# Shaping a Nanobody Interface on a HicB Family Antitoxin

A tyrosine on a β-strand distinguishes this site, offering a binder both an aromatic ring and a backbone available for hydrogen bonding. Nearby lie a pair of aspartates and a helix with nonpolar and charged side chains. The target is a HicB family antitoxin of a type II toxin-antitoxin system from Candidatus Woesebacteria, possibly a single domain of it, and the binder is a 124-residue nanobody.

Target sequence: MSKIKPTKILHFNVLFEQDEDGYFVATVSNIPGCYTQGKTLEEAKQRIKEAIKVCLKDEKSCKRLEKIQRPNFIGFENITVQYA

Starting nanobody: QVQLVESGGGLVQAGGSLKVSCAASGRGASRLALAWFRQAPGKEREFVSGITRRGNTGYADSVKGRFTISRDNTKNTVSLQMDSLKPEDTAVYYCAASHIFIPSPGWGELIEYWGQGTQVTVSS

Backbone model:
Amino acid sequence: MSKIKPTKILHFNVLFEQDEDGYFVATVSNIPGCYTQGKTLEEAKQRIKEAIKVCLKDEKSCKRLEKIQRPNFIGFENITVQYA
Amino acid sequence: QVQLVESGGGLVQAGGSLKVSCAASGRGASRLALAWFRQAPGKEREFVSGITRRGNTGYADSVKGRFTISRDNTKNTVSLQMDSLKPEDTAVYYCAASHIFIPSPGWGELIEYWGQGTQVTVSS
């Protein structure tokens, strides 16, 4: 049995939205204030990954983020409600 | 592409106030998060404050309660009101811009555009 390399795997839920100008905006709900944007979804995705990595370099932020890790992501839906 | 021009630096006595401003111009400048960093002689450049297009702000612990960042999206300008100034606030203050907003010490690695800086000197 080969020796397993220790790895920390952290999970982040990233919300992608497209704003009124057509830009893709990425936010991470459990990193307050962290957000990025891009002209394409791929740009926004790459930038949010870089932002998360930078946040993890700060020891205080890293400990906080490890503490609030969620085991599973289920999903979310847009729910439409009509009212008077 | 994006140019950042700082103004408003100068000499002020400890306990005083000073306001620095930055004009951002060029294609896409209105979309960028804007920030202030500073560098004292012999020290590394450090994060001071940041603000998004939508008005979300962040501050370094060393300036919270004394400095206020504000932004005028119509003119693409960002300002830093610095109150209760201390000699340790003496530095060149740099305007900075990025598509990424992280109001924390590591943000400098992801800054896309830097201004030339404006000197702030706080005498004791």

All structures here are computed, and every statement about binding is a prediction from scoring a modelled interface, not a measurement.

Initially, the nanobody's CDR3 runs along the strand bearing that tyrosine, Tyr35, and reaches the helix, while CDR1 and CDR2 supply arginines to the aspartates. Each candidate makes substitutions in the template, the best nanobody so far.

## 1. F101H

The CDR3 substitution F101H ranks lower than the starting template. Phe101 pairs its backbone with target Tyr35 and rests against that residue and Gly33. The histidine variant cannot be placed reliably, so it is only an inference that a polar ring suits this surface less well.

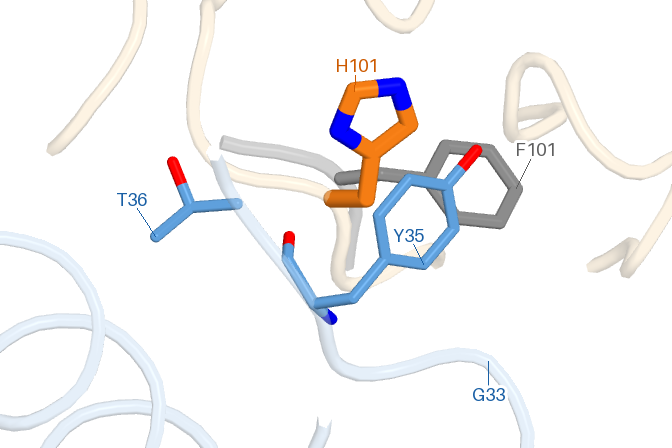
F101H beside target Gly33, Tyr35 and Thr36, with the old side chain gray, the new one orange and target residues blue. Each close-up shows one of several predicted models, with close polar atoms joined by dashes; the discussion ignores those that don't recur across predictions.

## 2. R31S

With R31S in CDR1, predicted binding is reduced. Arg31 forms salt bridges with target Asp19 and Asp21, lies against Tyr23 and Gln37, and hydrogen bonds to Gln37 through both backbone and side chain. Serine lacks the charge and reach for those bridges, a plausible cause, although its complex is too uncertain to inspect.

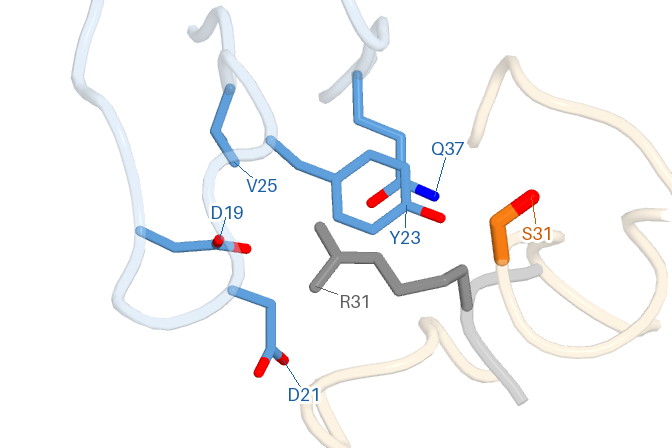
R31S with target Asp19, Asp21, Tyr23 and Gln37.

## 3. L110Y

L110Y, in CDR3, is far inferior by the score. Leu110 sits against Glu50 and Val54 on the target helix. No dependable arrangement emerges for tyrosine, whose longer, rigid side chain may not fit where leucine does.

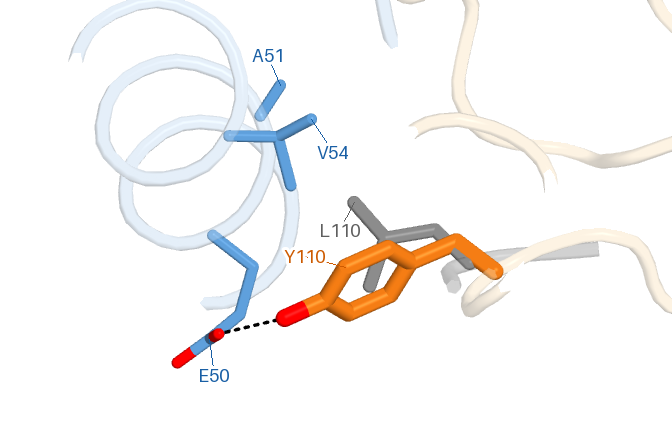
L110Y with target Glu50, Ala51 and Val54.

## 4. H99T and E109N

Together, the CDR3 substitutions H99T and E109N rank lower. His99 pairs its backbone with target Gln37 and contacts Arg47, while the binder's Glu109 forms a salt bridge with target Lys57. Threonine is shorter than histidine, and asparagine is uncharged. Either could matter, but the effects are not separated and the new contacts are uncertain.

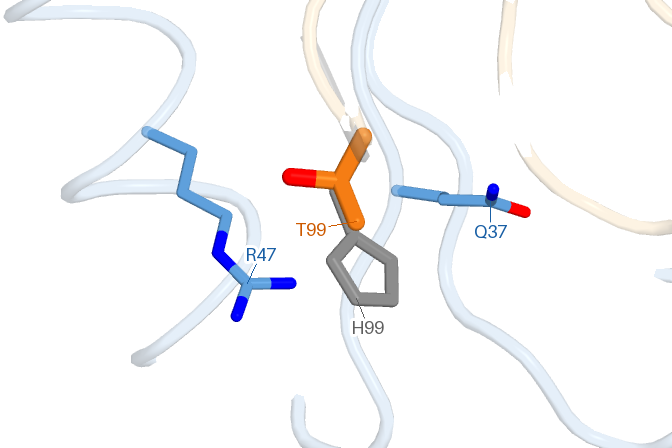
H99T with target Gln37 and Arg47.

## 5. R53L

R53L in CDR2 leaves predicted binding essentially unchanged, and the template stays as it is. Arg53 forms a salt bridge with target Asp21, whereas leucine finds no consistent partner. This bridge appears dispensable, perhaps because the binder's Arg31 already engages the same aspartate.

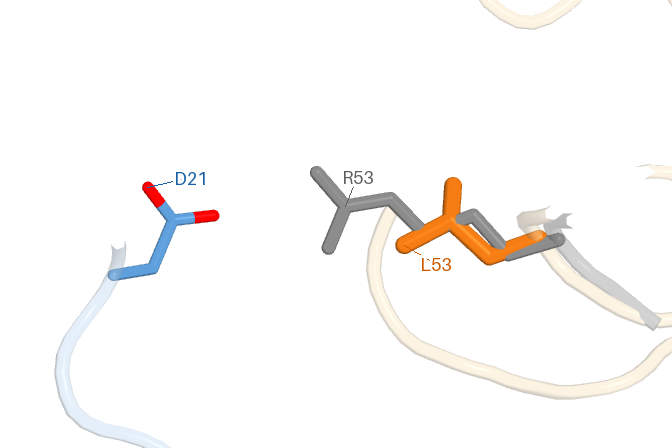
R53L beside target Asp21.

## 6. F101V

F101V ranks higher and becomes the template. Valine gives up the contact with target Gly33 but keeps both the backbone pairing and the packing with Tyr35. Its neighbours gain contacts: His99 makes a backbone hydrogen bond to target Thr36, Ile102 reaches target Cys55, and Pro103 meets target Ile31. A compact, β-branched residue favors strand geometry and may let this stretch of CDR3 settle more closely.

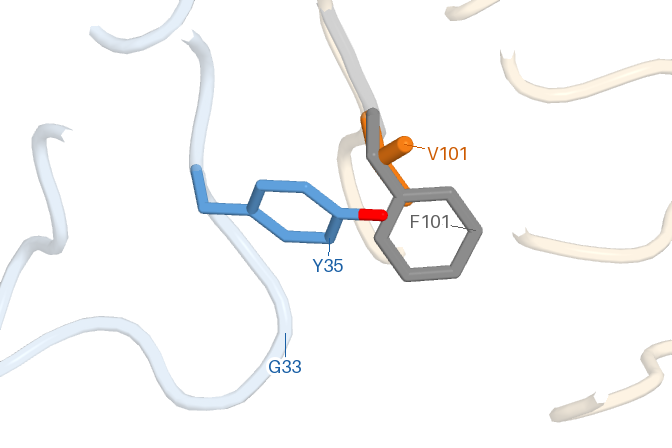
F101V with target Gly33 and Tyr35.

## 7. R31Y

On the Val101 template, R31Y greatly reduces predicted binding. The model yields no trustworthy complex. Tyrosine is large but neutral, so it cannot replace the salt bridges to target Asp19 and Asp21, suggesting that bulk alone is insufficient here.

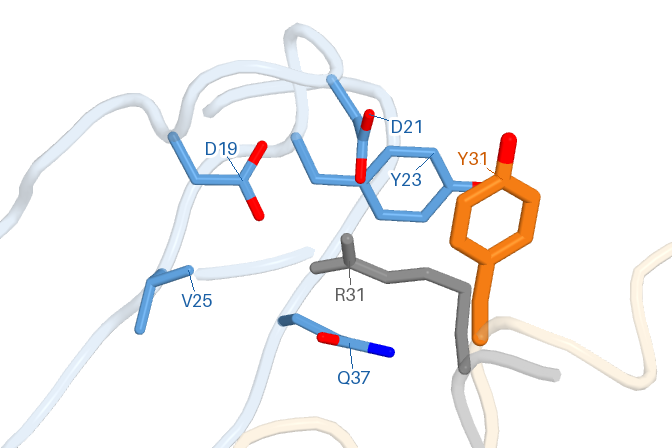
R31Y among target Asp19, Asp21, Tyr23 and Gln37.

## 8. I100A and I102T

The CDR3 pair I100A and I102T is inferior by the score. Ile100 fits against target Thr36, Arg47 and Ala51, and Ile102 against target Ala51, Val54 and Cys55. Their smaller replacements only graze the strand and helix. Lost nonpolar packing is the likely cost, though it cannot be apportioned between the substitutions.

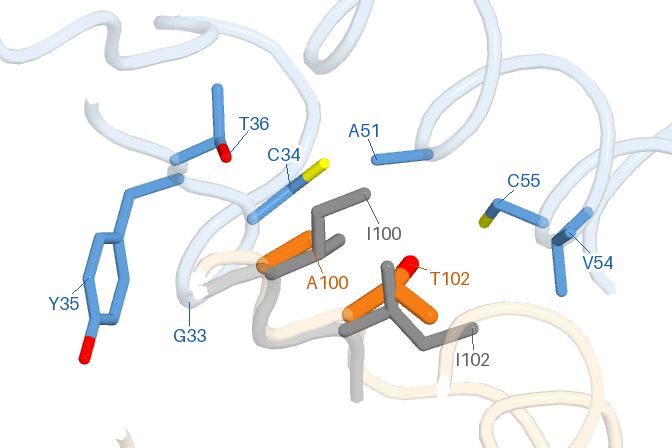
I100A and I102T with target Tyr35, Thr36, Ala51, Val54 and Cys55.

## 9. R31G

R31G ranks far lower. Glycine merely brushes target Tyr23 and Gln37, without arginine's salt bridges or hydrogen bonds. Elsewhere, the binder's Glu112 loses a salt bridge to target Arg47. Binder Arg53 gains contact with target Tyr23, and His99 recovers backbone pairing with target Gln37, but these evidently do not compensate.

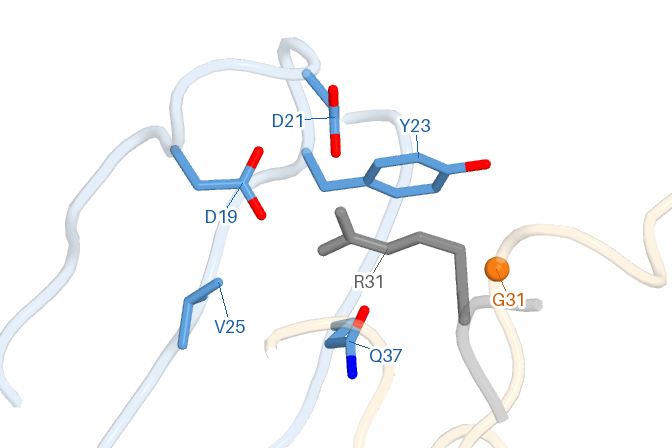
R31G near target Asp19, Asp21, Tyr23 and Gln37.

## 10. P103H

Predicted binding is reduced by P103H in CDR3. Proline nestles against Ile31, Gly33 and Cys34 in a target loop, whereas histidine retains only Gly33. The bridge from binder Glu112 to target Arg47 also disappears. Proline's small, nonpolar ring probably matches this loop better and may help hold CDR3 in shape.

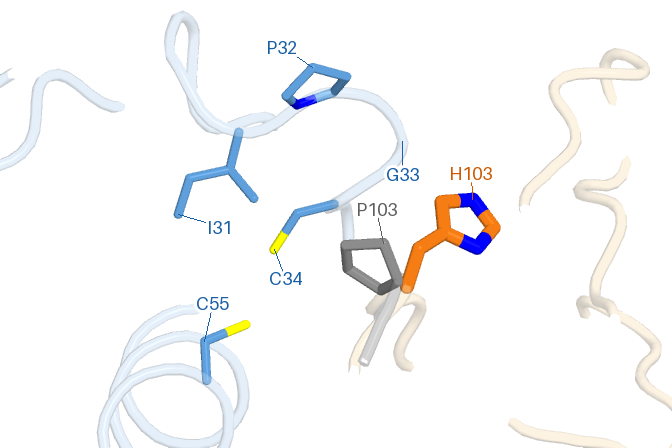
P103H with target Ile31, Pro32, Gly33 and Cys34.

## 11. S104Y and L110R

Combining S104Y and L110R in CDR3 gives a candidate that is far inferior by the score. In the template, Ser104 only skims target Cys55, while Leu110 covers target Glu50, Ala51 and Val54. Crowding from tyrosine or a charge on the nonpolar patch could be responsible, but no reliable structure is available to suggest which.

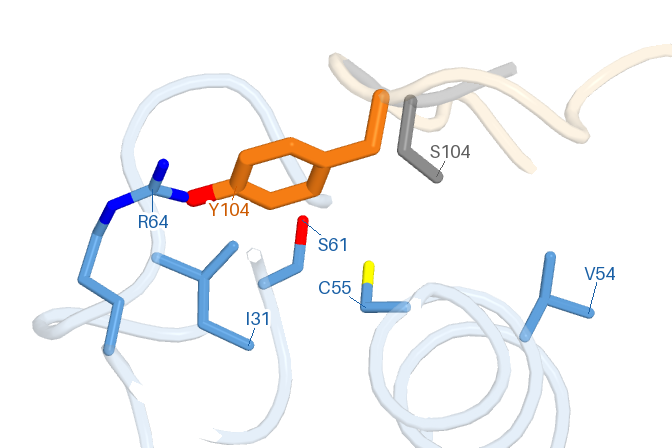
S104Y with target Ile31, Val54, Cys55, Ser61 and Arg64.

## 12. R31K and L110P

The candidate carrying R31K and L110P ranks far lower, and its position on the target is unresolved. Lysine preserves the charge facing target Asp19 and Asp21 but lacks arginine's broad hydrogen-bonding group. Proline removes the leucine that meets the target helix and constrains the backbone. Because they change together, whether lysine alone is tolerated remains open.

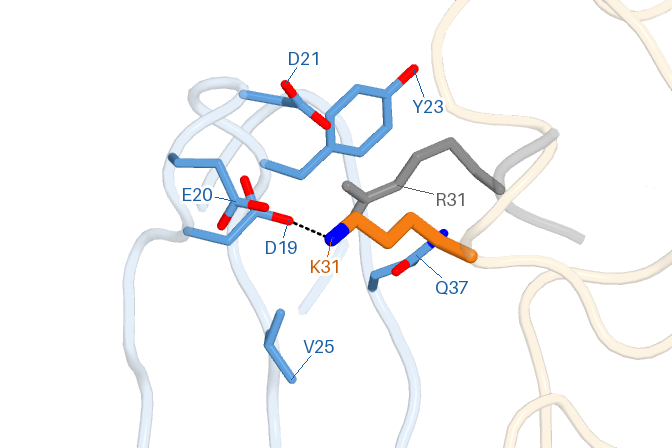
R31K with target Asp19, Glu20, Asp21, Tyr23 and Gln37.

## 13. R31P and S104E

R31P with S104E sharply reduces predicted binding. Of arginine's partners, proline keeps only target Tyr23, and Glu104 makes no lasting contact. Binder Arg53 now bridges to target Asp19, and His99 pairs with the backbone of target Gln37, without rescuing the candidate. Losing Arg31 is a likely contributor, given the single substitutions there, though glutamate may add to the cost.

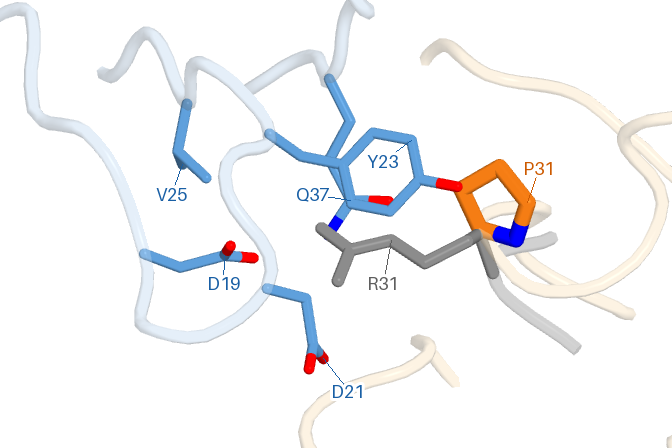
R31P beside target Asp19, Asp21, Tyr23 and Gln37.

## 14. G106L

Predicted binding is improved by G106L in CDR3, which joins Val101 in the template. Glycine has only a glancing contact with target Val54, whereas leucine lies against Lys57 and Asp58 at the end of the helix. The binder's Glu109 also gains contact with target Val54. The benefit plausibly comes from covering more surface, since even a charged residue such as lysine offers a hydrocarbon stem for packing.

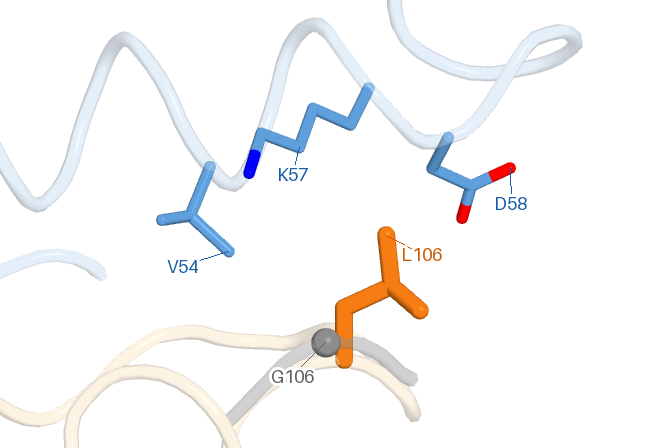
G106L with target Val54, Lys57 and Asp58.

## 15. T52Y and G108I

T52Y in CDR2 and G108I in CDR3 are jointly superior by the score, and both enter the template. Tyr52 contacts target Tyr35, as threonine does, and neighbouring Arg53 gains packing and a backbone hydrogen bond with that same target residue. Ile108, like glycine, has no persistent target contact. Binder His99 loses its packing against target Gln37, and Glu112 its bridge to target Arg47. Fuller enclosure of Tyr35 may explain the gain, but an effect of Ile108 on loop shape cannot be excluded.

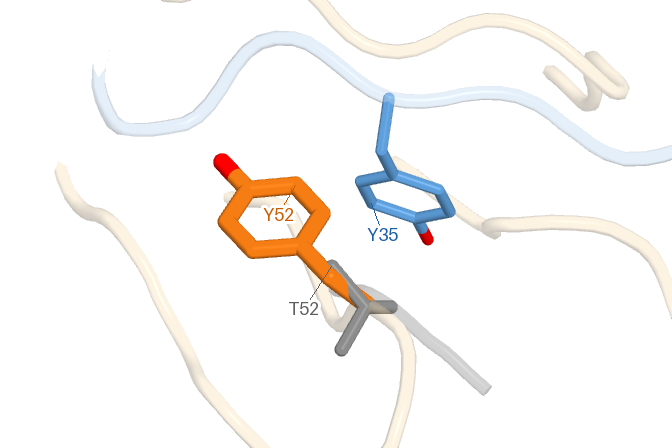
T52Y beside target Tyr35.

## 16. R31S

Repeated on the updated template, R31S ranks lower. Serine retains contact with target Tyr23 and the backbone hydrogen bond to Gln37, but loses the other Gln37 contacts and the bridges to Asp19 and Asp21. The gains elsewhere apparently do not make arginine's side chain redundant.

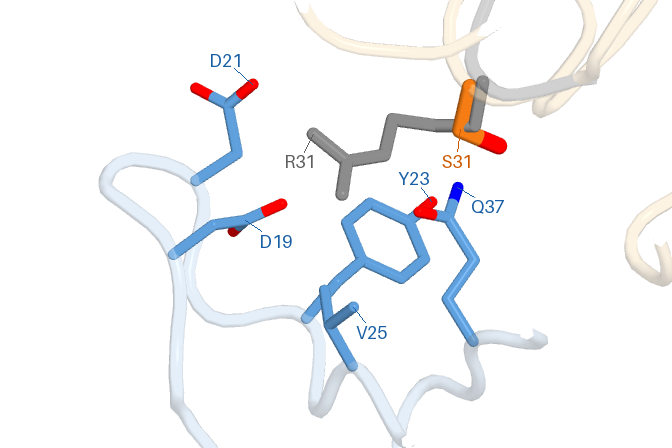
R31S with target Asp19, Asp21, Tyr23, Val25 and Gln37.

## 17. I102N

I102N is far inferior by the score. Isoleucine's packing against target Ala51, Val54 and Cys55 gives way to a hydrogen bond from asparagine to the Ala51 backbone. Binder Pro103 loses contact with target Gly33, and Ser104 loses a hydrogen bond to target Asp58, although Leu110 gains contact with target Ala51. As the two side chains are broadly similar in size, polarity on a nonpolar patch is the likely problem.

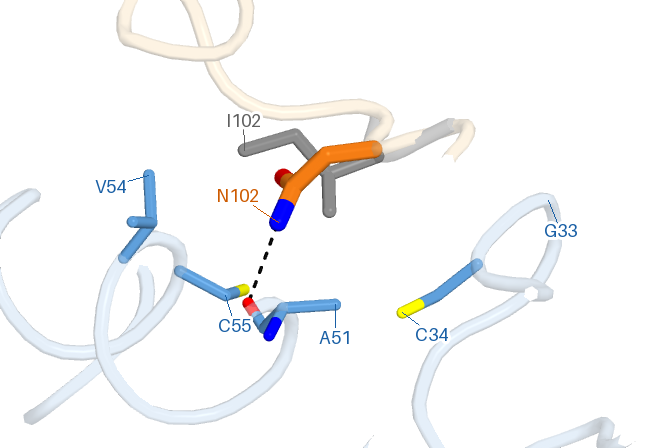
I102N with target Ala51, Val54 and Cys55.

## 18. V101W

V101W ranks far lower. Tryptophan preserves the backbone pairing and packing with target Tyr35, so its own contacts do not explain the result. Elsewhere, binder Arg53 trades its backbone hydrogen bond to Tyr35 for a salt bridge with target Asp19, Ile100 loses target Thr36, and Leu110 gains target Ala51. The large ring may be displacing its neighbours.

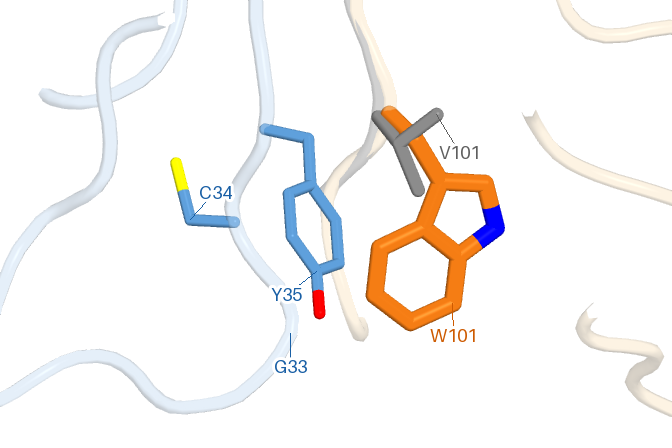
V101W with target Gly33, Cys34 and Tyr35.

## The resulting design and what the target favors

The best design is candidate 15, which carries T52Y, F101V, G106L and G108I. It ranks far higher than the starting nanobody, and its interface is predicted with moderate confidence.

Final nanobody: QVQLVESGGGLVQAGGSLKVSCAASGRGASRLALAWFRQAPGKEREFVSGIYRRGNTGYADSVKGRFTISRDNTKNTVSLQMDSLKPEDTAVYYCAASHIVIPSPLWIELIEYWGQGTQVTVSS

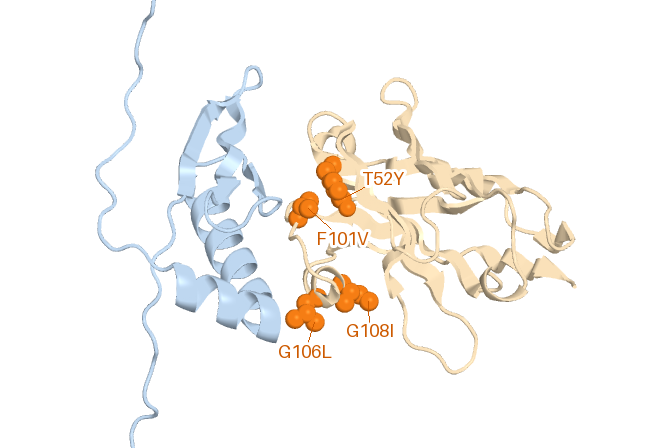
The final complex, with the target pale blue, the binder pale orange and side chains that differ from the start as orange spheres.

The predictions favor a CDR3 that pairs its backbone with target Tyr35 through a compact, nonpolar residue at position 101, where valine outranks phenylalanine. Around it, they favor isoleucines at 100 and 102 against the target's strand and helix, and proline at 103 against the adjoining loop. Leucines at 106 and 110 extend the coverage of the helix. His99 and Glu109 are worth retaining, although they are tested only together, and Tyr52 and Ile108 are likewise supported only as a pair.

In CDR1, the predictions favor arginine at 31, engaging target Asp19, Asp21, Tyr23 and Gln37, and every candidate that replaces it ranks lower. The initial salt bridge from binder position 53 appears much less important. The changes to avoid, by these predictions, are removing Arg31, putting histidine at 101 or 103, making 102 polar, and introducing a bulky aromatic ring at 101 or 110.